# Mutating an antibody Fv against a Nocardioides DUF3263 protein

The binder covered a largely basic surface on the DUF3263 domain-containing protein from Nocardioides. On one side, a helix ran into a loop bearing tryptophan, lysine and tyrosine. On the other, a second helical stretch presented a leucine alongside lysine and arginine side chains.

Target sequence, possibly one domain of the protein: MVDLSPRDRELLTVEREWWKYADAKDAAIRERLGLTPETYYRALSEIIDLPGALAHDPLLVKRLRRQRQARQRQRQEGRLGRFGGPTGH

Starting Fv: VH: QVQLQESGPGLVKPSETLSLTCTVSGYSITSLYDGGWIRQPPGKGLEWIGSIDARGNTNYNPSLKTRVTISVDTSKNQFSLKLSSVTAADTAVYYCARLDIGKDMLTGTIIFAIDIWGQGTMVTVSS VL: QSALTQPPSASGSPGQSVTISCTGTSSDVMGSDSVSWYQQHPGKAPKLMIYEASDRNSGVPDRFSGSKSGNTASLTVSGLQAEDEADYYCSSVDSSLHAVFGGGTKLTVL

In silico complex, binder last:
């Protein structure tokens, strides 16, 4: 099993700390991680599939996986739905 | 290992202020979750008292709000409860806890779970 | 507030299944999937079993399951064992994030 890198843990920590402060989160992403929001959310989407991510913060990771699945179902069901949440397409 | 431990006087006189501290180890109170207080009178159910986030924002049970103050001391990795003007009805086991709670501003999704509990401390209000 | 109603007791024999209900009786308390379930053995702190209505917490056996339909959440314990004898509480929050517990259900394993 591949352990989470220190960087991957740091991304999950930023998500845990800022998930409910969306207005300030982009600044935190840039300041803490040196990433654009787009790059951050792409990385986050890959990280939450890792077994080490689930072990690190199971409540957060299961929540993020559920949100991603719901967005996928909404797109498959036809009409353009609202776009929102951490992955902002 | 994440642990929460309640401390404070086990006996409080009526009309005085009940004061408890929750000491957190295994994670930083500044980063992840809300701190919460829940109580349980002997032989009765659980009652939520309130919560505080790392930034000091509080959310109190409306039935207790006028008597409750919850505060955080990030330098000691602690949060605390003060309950003023106590009566015998405030006799209970008091738990501190870690809460995953909030509303996602973009989606409106509400999150709530109390994932780690302290062992609880009995506080008796007795004349 | 007592916006969540649970039966005061439930029982079953070893190996059977028992379902404990939690029904919202006012406002927006059950408007989301933010329902969680807690197990409490005598003299012990509560333990998170289920969150988000149906997700099991780490270390919780898969014979514990949760579901929600409308204003009613359910906790089902299948394959009952003696150690499942405990008090069970549901909890949720309203749109102002005021948390509330159900009154609790004492589960007896016969």
């Amino acid at each position: 099993m591949v352990d989470l890198s220190p960087r991957d843990r740091e991304l999950l920590t930023v998500e845990r700390e800022w998930w409910k402060y969306a207005d300030a989160k982009d600044a935190a992403i840039r300041e803490r991680l040196g990433l654009t929001p787009e790059t951050y959310y792409r990385a986050l989407s890959e990280i939450i599939d890792l077994p080490g991510a689930l072990a690190h913060d199971p409540l957060l990771v299961k929540r993020l996986r559920r949100q991603r699945q719901a967005r996928q179902r909404q797109r498959q069901e036809g009409r353009l739905g609202r776009f929102g949440g951490p992955t902002g397409h | 290992q994440v642990q929460l431990q309640e401390s404070g006087p086990g006996l409080v006189k009526p009309s005085e202020t009940l004061s408890l501290t929750c000491t957190v180890s295994g994670y930083s109170i500044t980063s992840l979750y809300d701190g919460g207080w829940i109580r349980q009178p002997p032989g009765k159910g659980l009652e939520w008292i309130g919560s505080i986030d790392a930034r000091g924002n509080t959310n109190y049970n409306p039935s207790l709000k006028t008597r409750v103050t919850i505060s955080v001391d990030t330098s000691k990795n602690q949060f605390s409860l003060k309950l003023s003007s106590v009566t015998a009805a405030d006799t209970a086991v008091y738990y501190c806890a870690r809460l995953d709670i909030g509303k996602d501003m973009l989606t409106g999704t509400i999150i709530f779970a109390i994932d780690i509990w302290g062992q609880g401390t009995m506080v008796t209000v007795s004349s | 507030q007592s916006a969540l109603t649970q039966p005061p007791s439930a029982s079953g024999s070893p190996g059977q299944s028992v379902t404990i209900s939690c029904t919202g009786t006012s406002s927006d308390v059950m408007g989301s999937d933010s329902v969680s379930w807690y197990q409490q053995h005598p003299g012990k702190a509560p333990k998170l079993m289920i969150y988000e209505a149906s997700d099991r917490n780490s270390g919780v056996p898969d014979r514990f399951s949760g579901s929600k339909s409308g204003n009613t959440a359910s906790l089902t314990v299948s394959g009952l064992q003696a150690e499942d004898e405990a008090d069970y509480y549901c909890s949720s929050v309203d749109s102002s994030l005021h948390a509330v517990f159900g009154g609790g259900t004492k589960l007896t394993v016969l």

All structures and binding outcomes here were computed, not measured. Numbering is sequential along each chain, with no antibody scheme. Binder residues are marked heavy or light, and all others belong to the target.

At the start, heavy D100 in CDR-H3 formed salt bridges with R16 and R63, heavy D34 in CDR-H1 paired with K20, and light D55 in CDR-L2 paired with R66. Heavy Y33 hydrogen-bonded to R16 and D57, while CDR-H3 covered W19 and A22 and shared L59 with light Y51.

## Trial 1: heavy L32K + heavy G102K

Heavy L32K + heavy G102K reduced predicted binding relative to the starting design. Heavy L32 in CDR-H1 had rested against R16, while heavy G102 in CDR-H3 had grazed W19 and K20. The variant could not be placed reliably, so its contacts were unknown, but this basic patch may have repelled the added lysines.

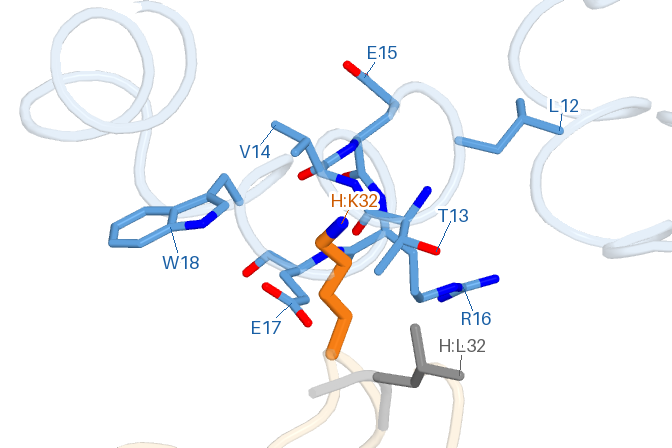
Heavy L32K laid onto the earlier pose near R16, E17 and W18, with the old side chain gray, the new one orange and target residues blue. Each close-up shows one of several predicted models, with close polar atoms joined by dashes; the description keeps to bonds found in a majority of the models.

## Trial 2: heavy D53A + heavy M105D

Heavy D53A + heavy M105D was expected to hurt binding. Alanine removed the CDR-H2 carboxylate that had hydrogen-bonded to Y21. Heavy M105 in CDR-H3 had lain at the edge of K20, A22 and D23, so an aspartate there might have been repelled by D23. With no dependable pose, neither explanation could be checked.

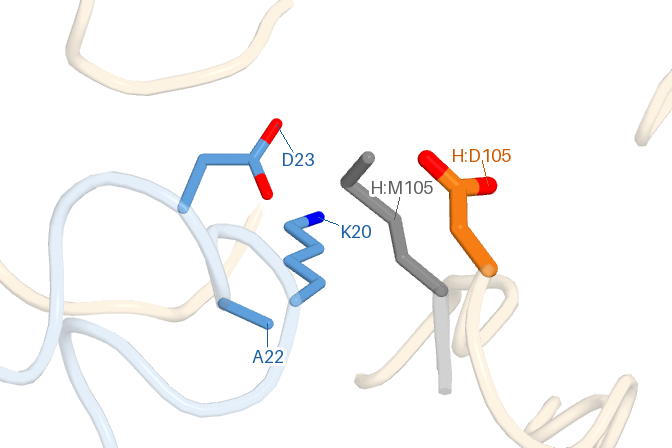
Heavy M105D overlaid on the earlier pose beside K20, A22 and D23.

## Trial 3: heavy L32R + light S58W

With heavy L32R + light S58W, the Fv was less likely to bind, by the model. The leucine beside R16 became another arginine, and a CDR-L2 serine that had only brushed P58 became a bulky indole. Repulsion or crowding was plausible, although the new arrangement remained uncertain.

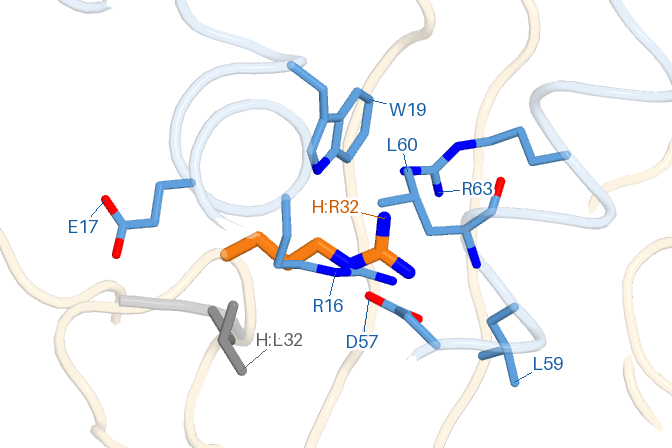
Heavy L32R on the earlier pose, with R16, W19, D57 and R63 among its neighbours.

## Trial 4: heavy I101T + heavy I111Y

The CDR-H3 pair heavy I101T + heavy I111Y was predicted to weaken binding. Heavy I101 had made a backbone hydrogen bond to K20, and heavy I111 had nestled against W19 and R63. No trustworthy complex emerged. Threonine could in principle keep a backbone bond, so altered loop packing was one possible cause.

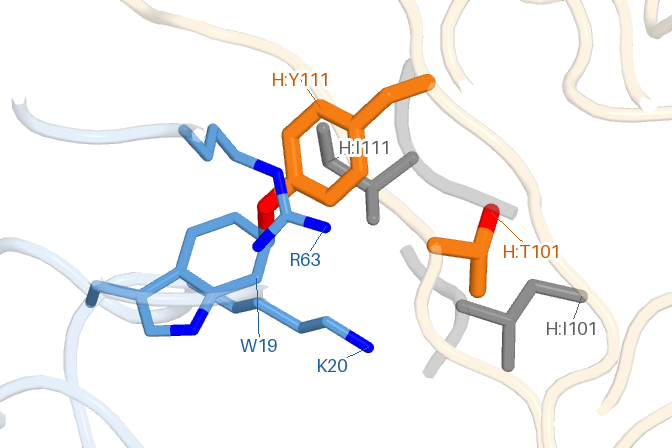
Heavy I111Y and heavy I101T with W19, K20 and R63.

## Trial 5: heavy G102D + light R56K

After heavy G102D + light R56K, predicted binding was reduced. Light R56 in CDR-L2 had made a backbone hydrogen bond to K62, and its fate was unclear because the variant's placement was unreliable. Heavy G102, close to W19 and K20, had now been given either charge in a losing pair, hinting that space or backbone flexibility mattered there.

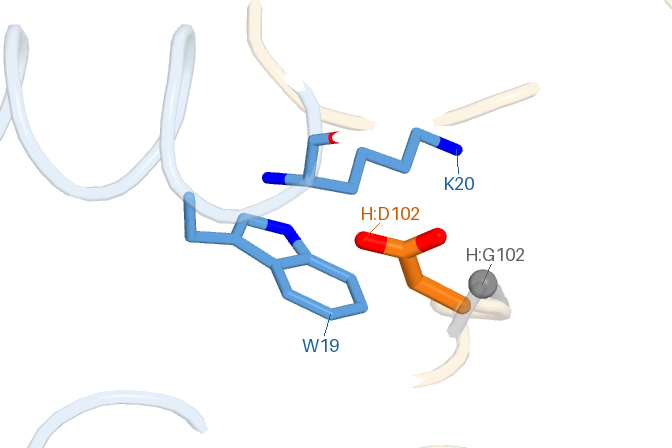
Heavy G102D superimposed on the earlier pose next to W19 and K20.

## Trial 6: heavy L32I + heavy D100S

Heavy L32I + heavy D100S made binding less likely, by the model. Isoleucine kept a hydrophobic side chain at the position beside R16, but serine could not reproduce the salt bridges from heavy D100 to R16 and R63. The lost charge was the likelier cause, though the mutations were not separated and the new contacts were unresolved.

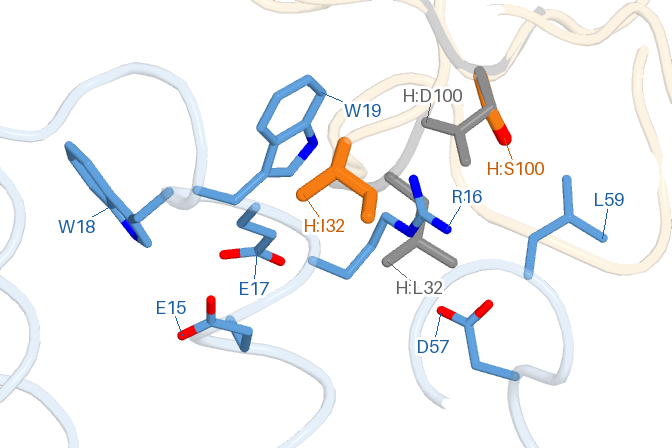
Heavy L32I and heavy D100S on the earlier pose near R16, W19, D57 and L59.

## Trial 7: heavy I111W + light S54Y

Heavy I111W + light S54Y left predicted binding about the same. The tryptophan kept the contact with R63 but lost the one with W19. In CDR-L2, the tyrosine lay against R66, which the serine had scarcely reached. Elsewhere, light D55 gained contact with K62 and heavy R55 left W18. Gains and losses may have cancelled, and neither mutation was kept.

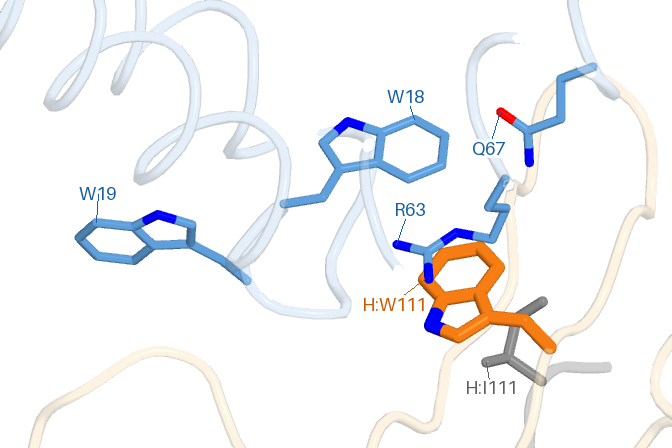
Heavy I111W among W18, W19, R63 and Q67.

## Trial 8: heavy L32Q + heavy R55S

Heavy L32Q + heavy R55S was expected to hurt binding. Glutamine put a polar amide where leucine had met R16, and serine removed the long CDR-H2 side chain that had stretched across W18 and Y21. Losing cover over those aromatic rings could have been costly, but there was no reliable structure to confirm it.

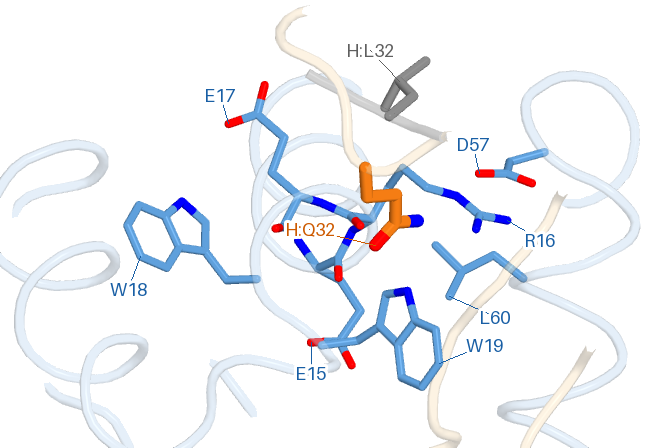
Heavy L32Q placed on the earlier pose near R16, E17, W19 and D57.

## Trial 9: heavy S31G + light R56W

With heavy S31G + light R56W, predicted binding was essentially unchanged. Glycine in CDR-H1 skimmed R16 and E17 just as serine had. Tryptophan preserved the backbone hydrogen bond to K62, suggesting that this contact did not need an arginine side chain. Heavy R55 again lost its contact with W18. The starting design remained the running best.

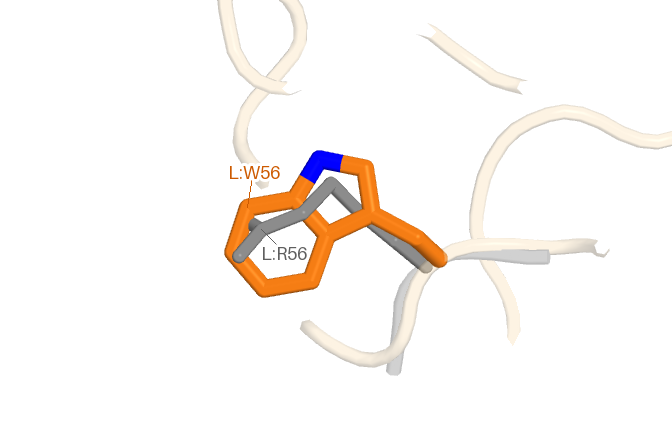
Light R56W, with no target residue near enough to be drawn.

## Trial 10: heavy L32I + heavy I111V

Heavy L32I + heavy I111V was expected neither to help nor to hurt, and was not carried forward. Heavy I32 reached K20 and Y21 as well as R16, and the smaller valine still met W19 and R63. Light D55 picked up K62, but heavy Y33 lost its hydrogen bond to D57, heavy D53 lost its bond to Y21, and heavy R55 left W18. The extra packing may only have offset those losses.

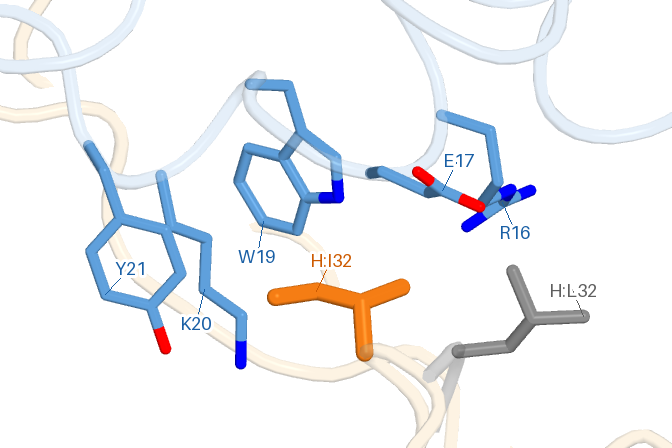
Heavy L32I near R16, K20 and Y21, with the old binder laid onto the new pose.

## Trial 11: heavy L32E + heavy D53I

Heavy L32E + heavy D53I was predicted to weaken binding. Glutamate might have paired with R16, the leucine's old partner, but acidic E17 was also nearby. Isoleucine could not supply the hydrogen bond from heavy D53 to Y21, although that bond had vanished in trial 10 without a net penalty. The pose was uncertain and the cause stayed open.

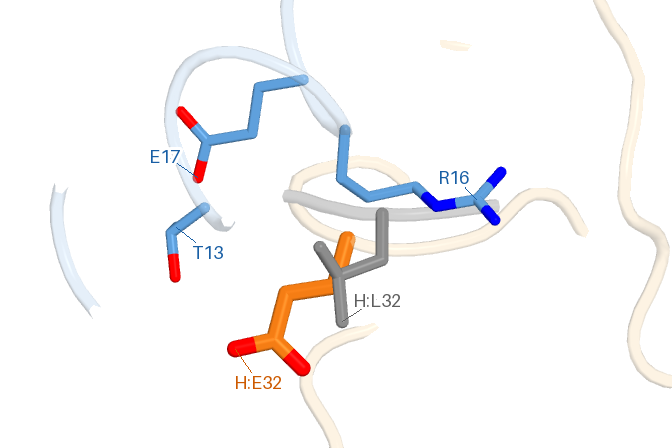
Heavy L32E overlaid on the earlier pose with T13, R16 and E17.

## Trial 12: heavy D104G + light R56I

Heavy D104G + light R56I lowered predicted binding. Heavy D104 had leaned on W19, so glycine removed a contacting side chain and may have loosened CDR-H3. The backbone bond from light R56 to K62 had survived tryptophan, but a beta-branched isoleucine could have behaved differently. The model offered no firm placement to distinguish these ideas.

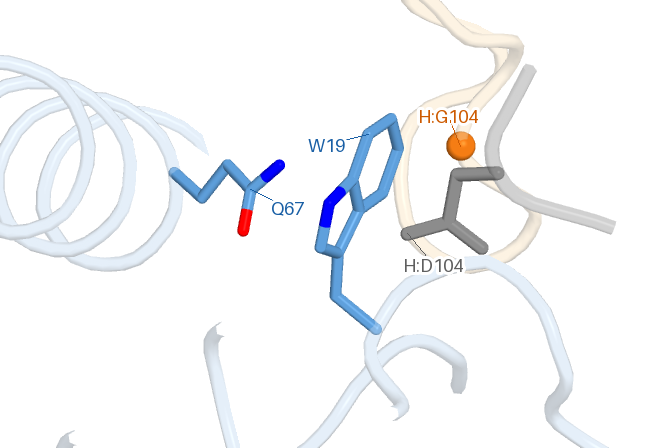
Heavy D104G on the earlier pose beside W19 and Q67.

## Trial 13: heavy D100E + heavy I111L

Heavy D100E + heavy I111L left the Fv less likely to bind, by the model. Both mutations preserved chemistry while changing shape: glutamate lengthened the acid that had bridged R16 and R63, and leucine moved the branch point beside W19 and R63. The new contacts could not be assigned, but the result suggested that geometry mattered here.

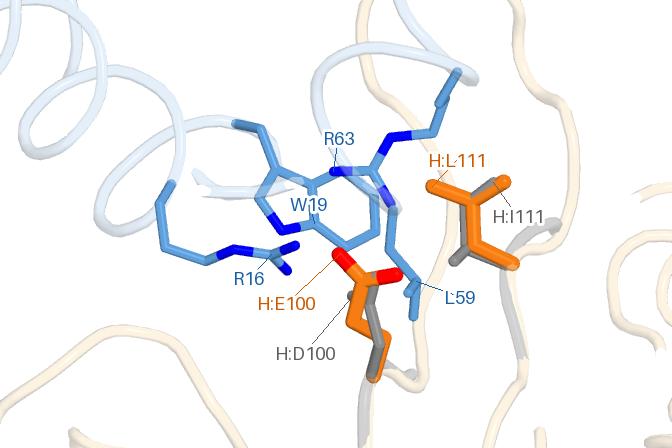
Heavy D100E and heavy I111L laid onto the earlier pose with R16, W19, L59 and R63.

## Trial 14: heavy S31D + heavy G102T

For heavy S31D + heavy G102T, predicted binding was reduced. Both original residues had made only glancing contact, the serine with R16 and E17 and the glycine with W19 and K20. No convincing pose was found. The result fitted a need for glycine at heavy 102, although each replacement had come with another mutation.

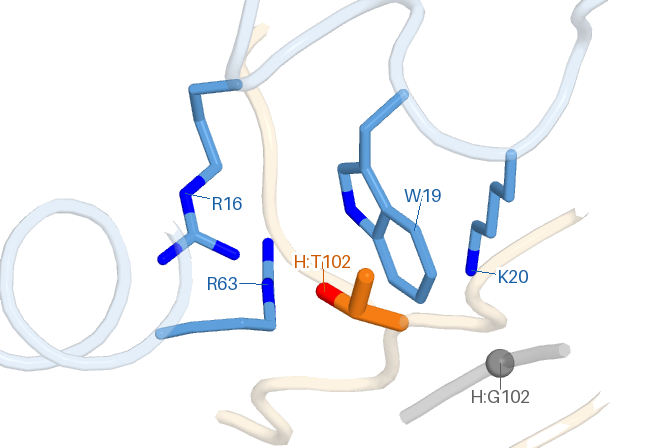
Heavy G102T on the earlier pose among R16, W19, K20 and R63.

## Trial 15: heavy I111V + light D55E

Heavy I111V + light D55E improved predicted binding and became the running best. Valine retained the contacts with W19 and R63. Glutamate kept the salt bridge to R66 and also lay against that residue, plausibly because its extra methylene gave more reach. That made light D55E an attractive explanation, but neither mutation was tested alone. Both were carried forward.

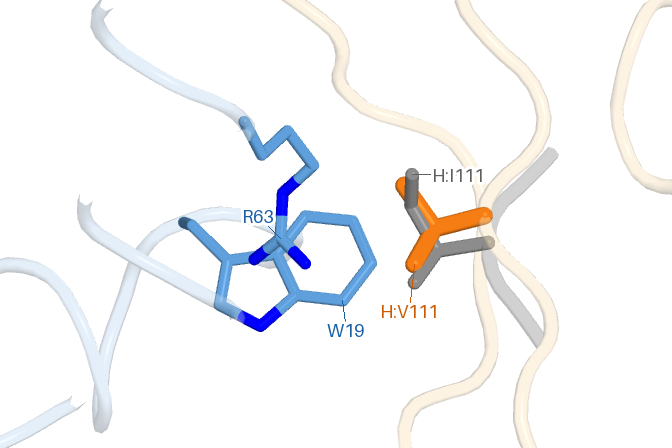
Heavy I111V beside W19 and R63.

## Trial 16: heavy L32G + heavy I101L

Added to the running best, heavy L32G + heavy I101L was predicted to strengthen binding greatly, and both mutations were kept. Glycine gave up the leucine's packing against R16, leaving faint contact with R16, E17, W19 and K20. Heavy L101 maintained the backbone hydrogen bond to K20, while heavy Y33 lost its bond to D57.

These contacts did not explain so large a gain. Less bulk in CDR-H1 or different branching in CDR-H3 may have let the loops settle more comfortably, but the credit belonged to the pair.

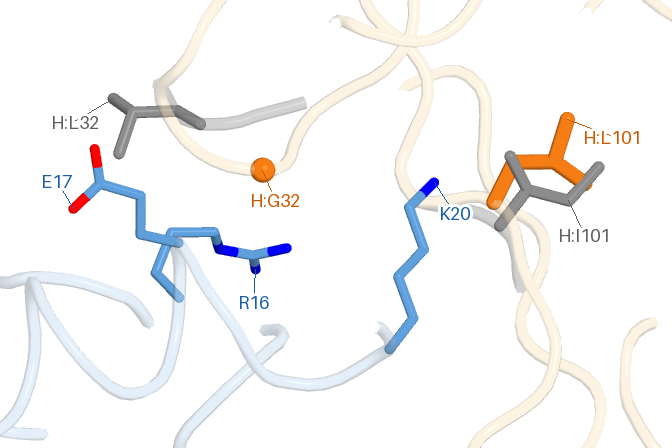
Heavy L32G and heavy I101L with R16, E17 and K20.

## Trial 17: heavy A54S + light A99G

Heavy A54S + light A99G left predicted binding roughly level with the running best. The CDR-H2 serine hydrogen-bonded to Y21, which alanine had only grazed. Light 99 in CDR-L3 made no lasting target contact before or after. The new bond may merely have replaced bonds to water, and neither mutation was adopted.

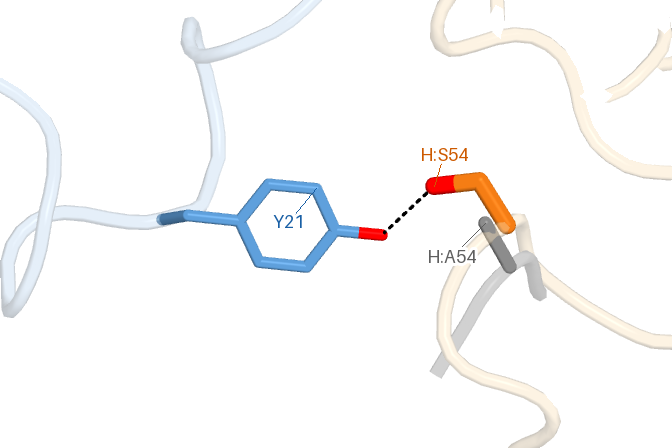
Heavy A54S next to Y21.

## The overall best design and what the target favored

The best design came from trial 16 and carried heavy L32G + heavy I101L + heavy I111V + light D55E. Its predicted binding was far better than at the start, with moderate confidence in the modelled interface.

Final Fv: VH: QVQLQESGPGLVKPSETLSLTCTVSGYSITSGYDGGWIRQPPGKGLEWIGSIDARGNTNYNPSLKTRVTISVDTSKNQFSLKLSSVTAADTAVYYCARLDLGKDMLTGTIVFAIDIWGQGTMVTVSS VL: QSALTQPPSASGSPGQSVTISCTGTSSDVMGSDSVSWYQQHPGKAPKLMIYEASERNSGVPDRFSGSKSGNTASLTVSGLQAEDEADYYCSSVDSSLHAVFGGGTKLTVL

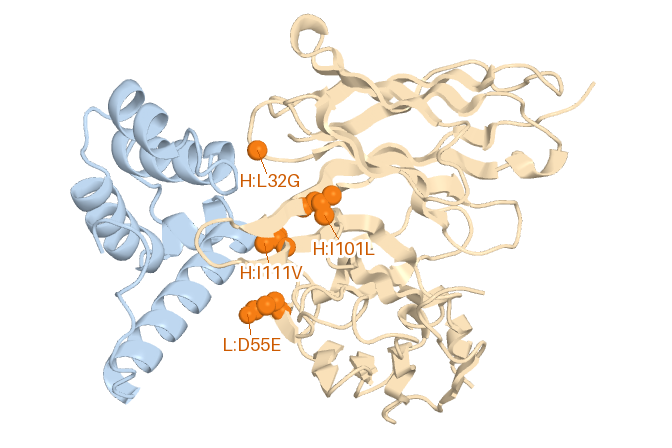
The whole final complex, with the target pale blue, the binder pale orange and side chains that differ from the start as orange spheres.

The predictions favored acidic side chains facing the target's basic ones: heavy D100 with R16 and R63, heavy D34 with K20, and light E52 and light E55 with R66. Reach appeared to matter, since glutamate belonged to a winning pair at light 55 and a losing one at heavy 100.

Packing and hydrogen bonds surrounded those salt bridges. Heavy Y33 held R16, heavy V111 met W19 and R63, and heavy D104 lay against W19 while bonding to Q67. Heavy L106 covered A22, heavy D115 and light Y51 covered L59, and heavy R55 rested on Y21 while pairing with D23. Heavy L101 and light R56 made backbone bonds to K20 and K62, respectively.

The favored combination had glycine at heavy 32 and 102, leucine at heavy 101 and a compact hydrophobic residue at heavy 111. Because all mutations came in pairs, the cautions were tentative: the predictions argued against charged or long polar residues at heavy 32, side chains at heavy 102, and replacing heavy D53, heavy R55, heavy D100 or heavy D104. Pairs that added aromatic bulk brought no predicted gain.